# A nanobody against Kbp, swap by swap

A glycine sits in a helix on the surface of Kbp, a bacterial potassium binding protein. Having no side chain, it leaves the helix backbone unusually open, with a valine and a leucine about one turn away. This patch and the neighboring strands and loops formed the binding site for a designed nanobody.

Target sequence: MKGLGLSIDGLSVSYNSQTDLATVRGQVQSQADKEKIVLAIGNVDHVAQVDDQMTVATPEPESKFYTVKSGDNLSKISKEYYGDPNQYNKIFEANRPLLKNADDIFPGQVLRIPA

Starting nanobody: QVQLVESGGGSVQAGGSLRLSCAASGSTYSINAMAWFRQAPGKGREGVAVIGVLTYYADAVKGRFTISQDNAKNTLYLQMNSLKPEDTAMYYCAASRLYFFKSLKIKESNVNYWGQGTQVTVSS

Modelled complex:
Amino acid sequence: MKGLGLSIDGLSVSYNSQTDLATVRGQVQSQADKEKIVLAIGNVDHVAQVDDQMTVATPEPESKFYTVKSGDNLSKISKEYYGDPNQYNKIFEANRPLLKNADDIFPGQVLRIPA
Amino acid sequence: QVQLVESGGGSVQAGGSLRLSCAASGSTYSINAMAWFRQAPGKGREGVAVIGVLTYYADAVKGRFTISQDNAKNTLYLQMNSLKPEDTAMYYCAASRLYFFKSLKIKESNVNYWGQGTQVTVSS
């Protein structure tokens, strides 16, 4: 059984190649940083699952993650999550600089949906 | 604690459709994936579909079942079309704290919360 460890800025990441599970522990300063780290780890080849055991120094509402589907735009996603298509800019701002334009989203792309 | 309550089970003729629902309540802020499992008589409980960062289906149900979620209502759905007698099982709603990013082999050990189950019976 193989586990790989990696330390970044006081964070510990381990990976179990039999389950394709990455586990991340430690403290980050903001909820946004925590979520970016989860996305970064989850997008690594062979990582299928992420166990997020990080704590946040300044508690904040959690975002949800959403994988863009064919035919989506930020307004439709905003309506699904907030009940209001006009809150799409909140999603756009939460995903800068990954998103440069609110209209430029693509199927398979993973976005943070802030509370 | 998270509570999961399934509904929508029942009896249907082969070729028919059913839609299962699962209402989630309680401390749902830590739930990062939801899934349907099923258990046929005399068999182990197996994963059917998972919705999280990505969506995954067991091979036996691909193209016939659709998992979906309405986050505004905290409700998980399973639309089951073209039902076969081998789909007869107790269907369980499941929730997990894990993020599921890739093709998924969901196991019972990945699940943090279970529903009570709803029976689906498909007769020929």

Residues are numbered sequentially along each chain, without an antibody numbering scheme. Every structure here, and every gain or loss in binding, was calculated rather than measured.

In the starting model, the binder's CDR3 loop ran along the target's Ala48 to Val50, pairing backbone with backbone and placing Phe101 against that glycine, Gly42. CDR2 lay on the target's Phe65, Thr67 and Val110. A script chose the swaps, each time starting from the running best.

## Where CDR2 and CDR3 met the target

Trial 1 combined V53F in CDR2 with F100I in CDR3 and was predicted to bind more tightly than the start. Like the valine, Phe53 packed on the target's Phe65 and Val110 and made a backbone hydrogen bond to Thr67. Ile100 still rested on the target's Gln49, while the binder's Leu98 newly reached the target's Leu21. A larger ring may have covered the hydrophobic Phe65 patch better, but the contacts did not single out either swap. Both were kept.

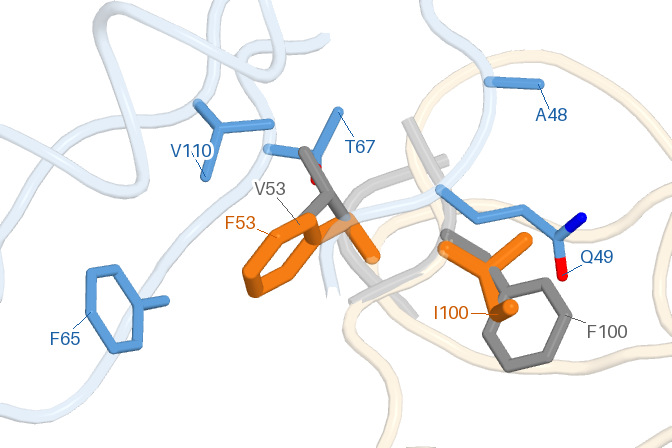
V53F and F100I near the target's Gln49, Phe65, Thr67 and Val110, with old side chains gray, new ones orange and target residues blue. Only one of the repeated predictions is pictured each time, with dashes for its possible hydrogen bonds; the description keeps to bonds found in a majority of the models.

Trial 2, S96T with S103R in CDR3, scored above the running best, and both swaps were carried forward. Ser103 had only grazed the target's Ala48. Arginine packed on it, formed a salt bridge with Asp20 and hydrogen-bonded to the backbone of His46, and the binder's Lys102 picked up the target's Asp45. A long, positive side chain suits this acidic edge. That is the likelier explanation, since neither residue at 96 held a lasting contact.

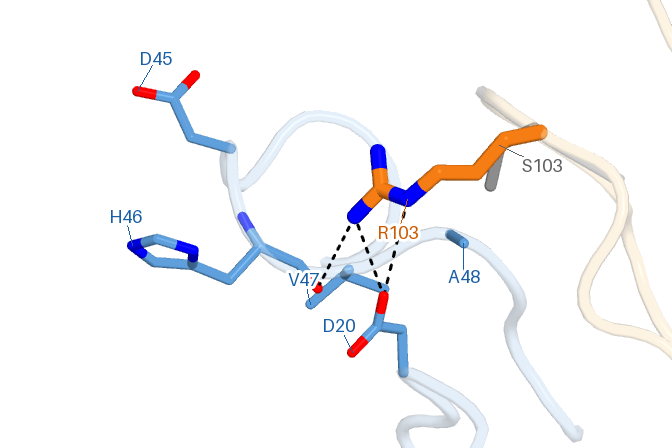
S103R beside the target's Asp20, Asp45, His46 and Ala48.

In trial 3, F53I and F101L were predicted to impair binding severely. Ile53 held on to the target's Phe65 but lost Val110 and the hydrogen bond to Thr67. Leu101 stayed on the target's Gly42 and Val50, with its backbone still paired to Ala48, but fell short of Val38 and Leu39. Both replacements were hydrophobic, which suggests that size and shape mattered too. Neither was kept.

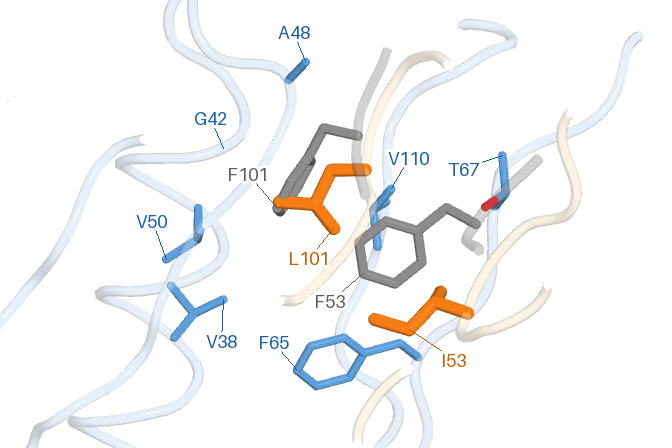
F101L and F53I with the target's Val38, Gly42, Val50, Phe65 and Val110.

## CDR1 at the rim

Trial 4 made the single swap Y29K in CDR1, which was predicted to improve binding and joined the running best. The tyrosine had brushed the target's Glu62, and the lysine made no persistent contact, so the contacts did not explain the gain. A loose attraction to the nearby glutamate is one possibility.

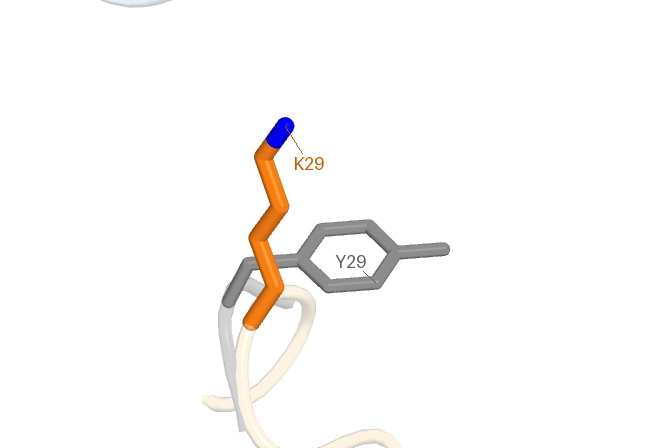
Y29K, with no target residue close enough to be drawn.

## CDR3 along the helix and strand

Trial 5 paired L98R with F101T and scored far below the running best. The binder's Leu98 had packed on the target's Leu21, Gln49 and Asp51, while Phe101 by now touched Val38, Leu39, Gly42, Val50 and Val110. The variant could not be placed reliably on the target, so its contacts were unknown. A small, polar threonine would probably leave much of that hydrophobic surface uncovered, though the arginine may have contributed. The pair was dropped.

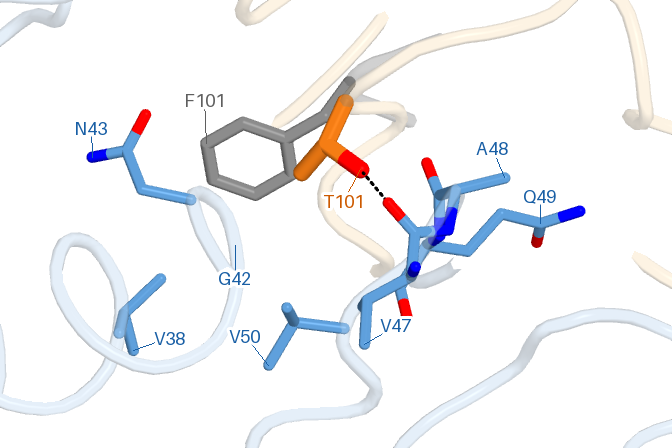
F101T among the target's Val38, Gly42, Ala48 and Val50.

Y99V and F101I, in trial 6, were predicted to destabilize the complex greatly and were also discarded. The binder's Tyr99 had lain across the target's Val38, Asp52 and Phe65, its backbone bonded to Val50. No trustworthy pose emerged once both rings were gone. Short, branched side chains presumably could not span the same surface.

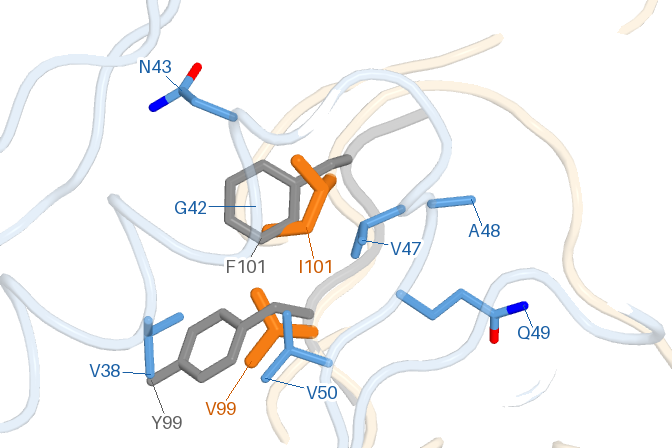
F101I and Y99V near the target's Val38, Gly42 and Val50.

Trial 7 tried F53V with K105S and was predicted to bind more weakly, leaving the running best unchanged. Valine at 53 kept the same partners as phenylalanine. In CDR3, Lys105 had packed on the target's Thr19 and Ala48 and formed a salt bridge with Asp20, whereas serine reached only Gln49. The binder's Lys107 also let go of the target's Thr19. Losing the charge pair plausibly hurt, but the smaller residue at 53 could share the blame.

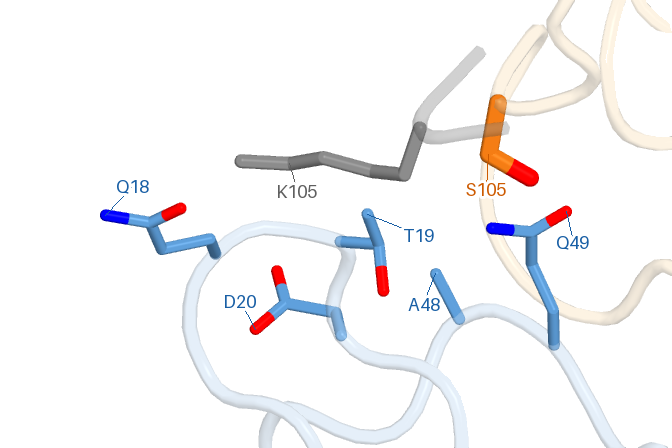
K105S beside the target's Thr19, Asp20, Ala48 and Gln49.

With F53V and F101I, trial 8 scored far below the running best and was set aside. The model found no dependable placement after the binder lost its rings on the target's Phe65 and Gly42. Val53 had been compatible with a defined pose in the start and in trial 7, so Ile101 was the stronger suspect.

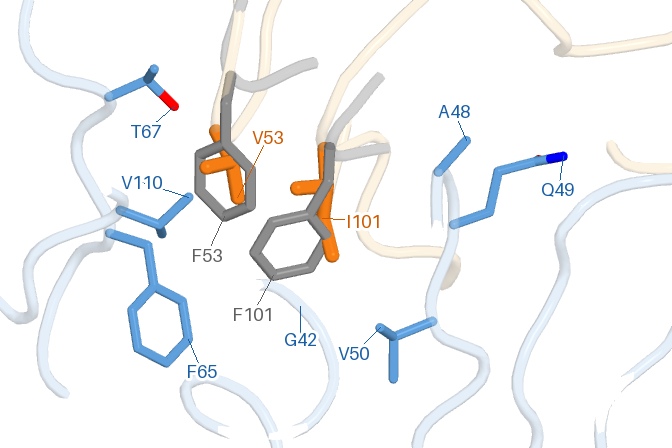
F101I and F53V with the target's Gly42, Val50, Phe65 and Val110.

Trial 9 brought together Y99F and K102I, which were predicted to impair binding heavily and were not adopted. The pose was too uncertain to read. Phenylalanine removed only the hydroxyl of the tyrosine that had lain by the target's Asp52. Isoleucine removed the amine of Lys102, which had hydrogen-bonded to the target's backbone at Gly42, Val44 and Val47. Carbonyls near a helix end welcome a positive donor, so this looked like the greater loss, although it was not tested alone.

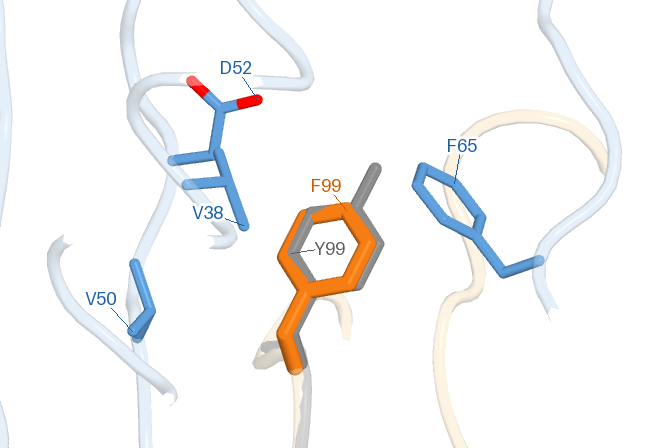
Y99F beside the target's Val38, Val50, Asp52 and Phe65.

## The Glu62 loop and its neighbors

Trial 10, I31H in CDR1 with R97N in CDR3, was predicted to stabilize the complex and became the running best. Ile31 had made no regular contact. Histidine packed on the target's Glu62 and Phe65 and hydrogen-bonded to Glu62 through both side chain and backbone. Next door, the binder's Ser30 gained hydrogen bonds to Glu62 and the backbone of Ser63. Position 97 had no stable partner before or after, so the gain probably came from CDR1 engaging this polar loop, though Asn97 may have helped indirectly.

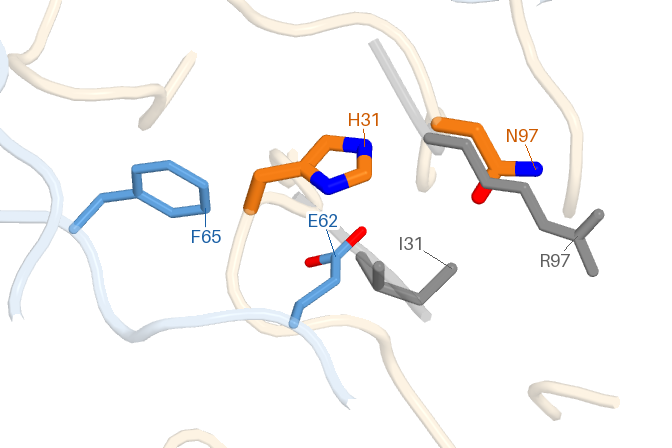
I31H and R97N with the target's Glu62 and Phe65, the old binder laid onto the new pose.

In trial 11, F53I plus F101S was predicted to bind far more weakly and was not retained. There was no credible pose to inspect. Isoleucine at 53 had already shed contacts in trial 3, and a tiny serine at 101 could hardly replace a ring stretching from the target's Leu39 to Val50.

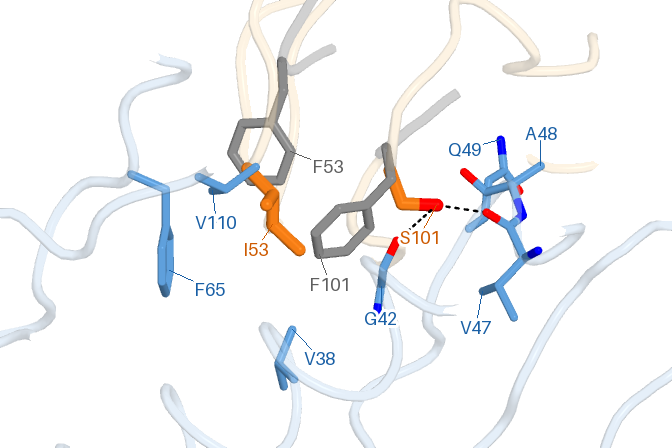
F101S and F53I near the target's Val38, Gly42, Phe65 and Val110.

Trial 12 combined L54F in CDR2 with Y99V and scored far below the running best, which stood. Phe54 kept the target's Thr67 and added Gly108. Val99 retained Val38 and the backbone bond to Val50, but lost Asp52 and Phe65. The binder's His31 also gave up its hydrogen bonds to the target's Glu62, and the binder's Lys29 came close to the target's like-charged Lys34. Shrinking residue 99 may have unsettled the neighboring CDR1.

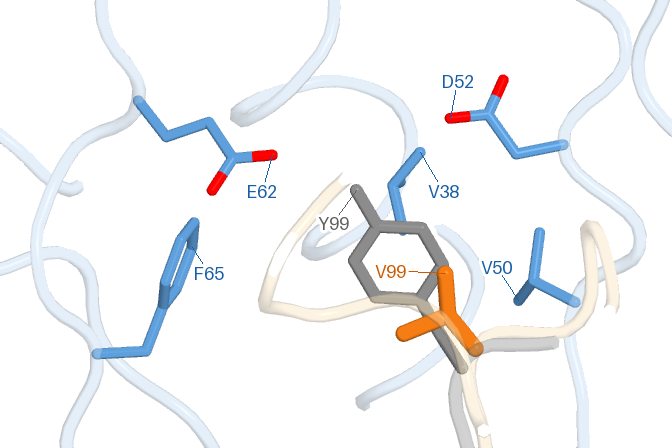
Y99V with the target's Val38, Asp52, Glu62 and Phe65.

## The Asp20 edge and the Phe65 patch

I100Y and R103Y, in trial 13, were predicted to destabilize the complex sharply and were left behind. Tyr100 packed on the target's Gln49 as isoleucine had. Tyr103, however, held no lasting contact, forfeiting the salt bridge to Asp20 and hydrogen bonds to the backbone of Asp45 and His46. CDR1's hydrogen bonding to the target's Glu62 also thinned. Read alongside trial 2, this suggested that the edge favored arginine's charge and donors over mere bulk.

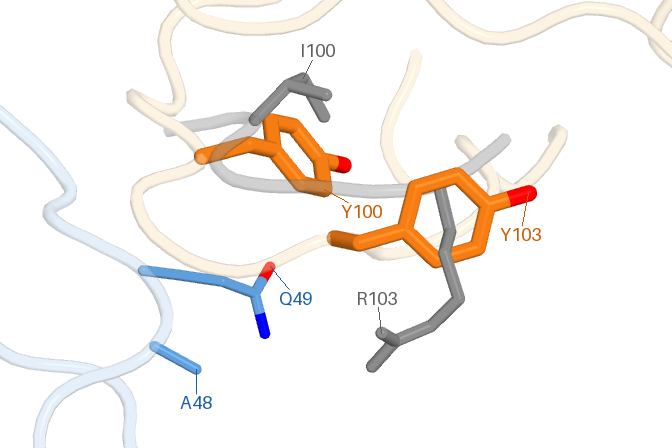
R103Y and I100Y near the target's Ala48 and Gln49, the old binder laid onto the new pose.

Trial 14 introduced F53L with N110Y in CDR3, was predicted to bind much more weakly, and was rejected. Leu53 still packed on the target's Phe65 and Val110 but lacked the backbone hydrogen bond to Thr67. The binder's Tyr110 settled on the target's Leu21, which asparagine had only skimmed. Meanwhile the binder's Ser30 lost its bonds to the target's Glu62 and Ser63. The added packing apparently did not offset these losses.

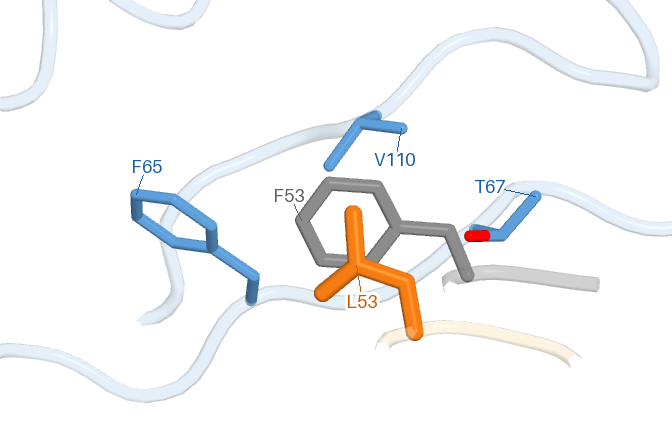
F53L against the target's Phe65, Thr67 and Val110.

Trial 15 changed CDR2 with F53S and L54V and scored below the running best, so neither swap stayed. Ser53 touched the target's Phe65 and hydrogen-bonded to Thr67 but missed Val110, while Val54 remained on Thr67. The binder's His31 lost hold of the target's Glu62. The hydroxyl may have partly compensated for the missing ring.

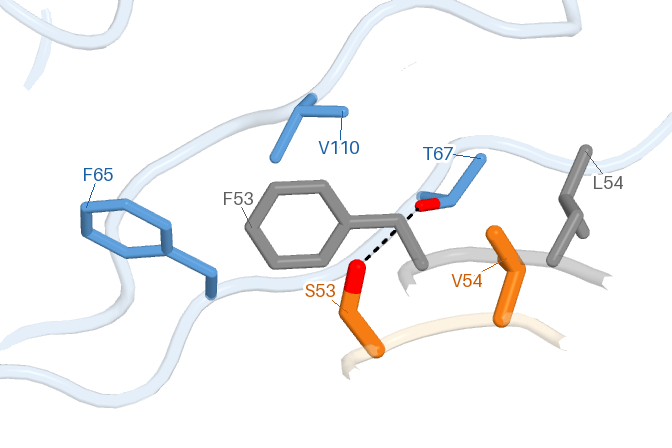
F53S and L54V with the target's Phe65, Thr67 and Val110.

## The end of the helix

In trial 16, Y99N and K102L were predicted to impair binding drastically and were not carried forward. The variant had no convincing pose. Asparagine lacked the ring that had covered the target's Val38 and Phe65, and leucine's side chain could not donate hydrogen bonds to the backbone around Gly42. As in trial 9, the two positions changed together, so their effects could not be separated.

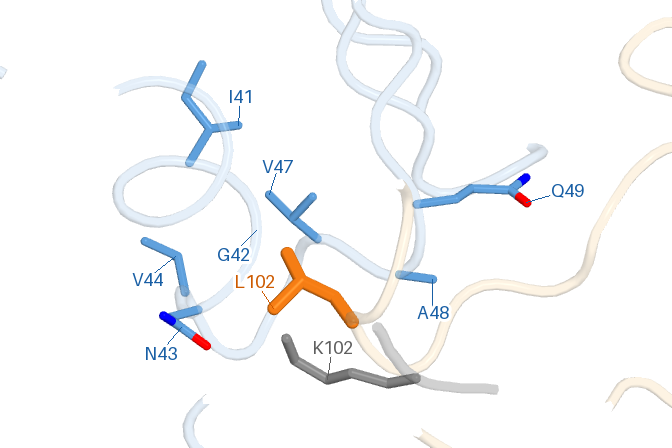
K102L near the target's Gly42, Val44, Val47 and Ala48, the variant laid onto the earlier design's pose.

## What Kbp asked of a binder

The best design came from trial 10 and carried Y29K, I31H, V53F, S96T, R97N, F100I and S103R. It was predicted to bind far more tightly than the start, with a confidently modelled interface.

Final nanobody: QVQLVESGGGSVQAGGSLRLSCAASGSTKSHNAMAWFRQAPGKGREGVAVIGFLTYYADAVKGRFTISQDNAKNTLYLQMNSLKPEDTAMYYCAATNLYIFKRLKIKESNVNYWGQGTQVTVSS

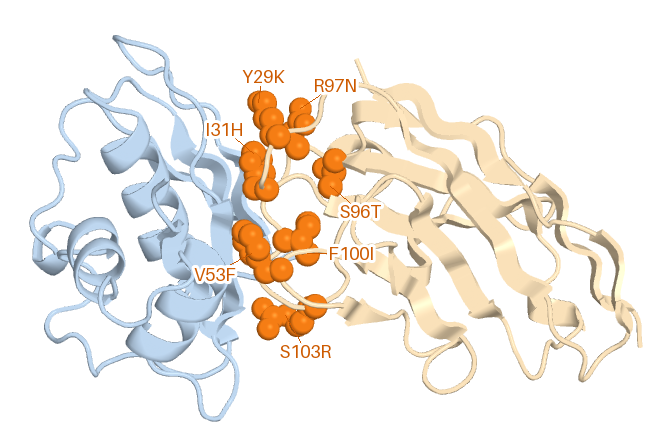
The final complex, with the target pale blue, the binder pale orange and side chains that differ from the start as orange spheres.

The predictions favored a CDR3 backbone paired with the target's Ala48 and Val50, carrying large aromatic side chains: Phe101 over Val38, Leu39 and Gly42, and Tyr99 across Val38, Asp52 and Phe65. Every variant that replaced either scored far lower, although always with a second swap present.

Beside that core, they favored long, positive side chains on the binder, with Lys102 donating to the target's backbone near the helix end, and Arg103 and Lys105 pairing with its Asp20. On the other flank they favored the binder's Phe53 on the target's Phe65 and Val110, and hydrogen bonds from Ser30 and His31 to the target's Glu62 loop. Lysine was preferred to tyrosine at 29, for unclear reasons.

The changes to avoid, by these predictions, were shrinking the rings at 53, 99 and 101, removing the positive charges at 102, 103 and 105, and loosening CDR1's hold on the target's Glu62.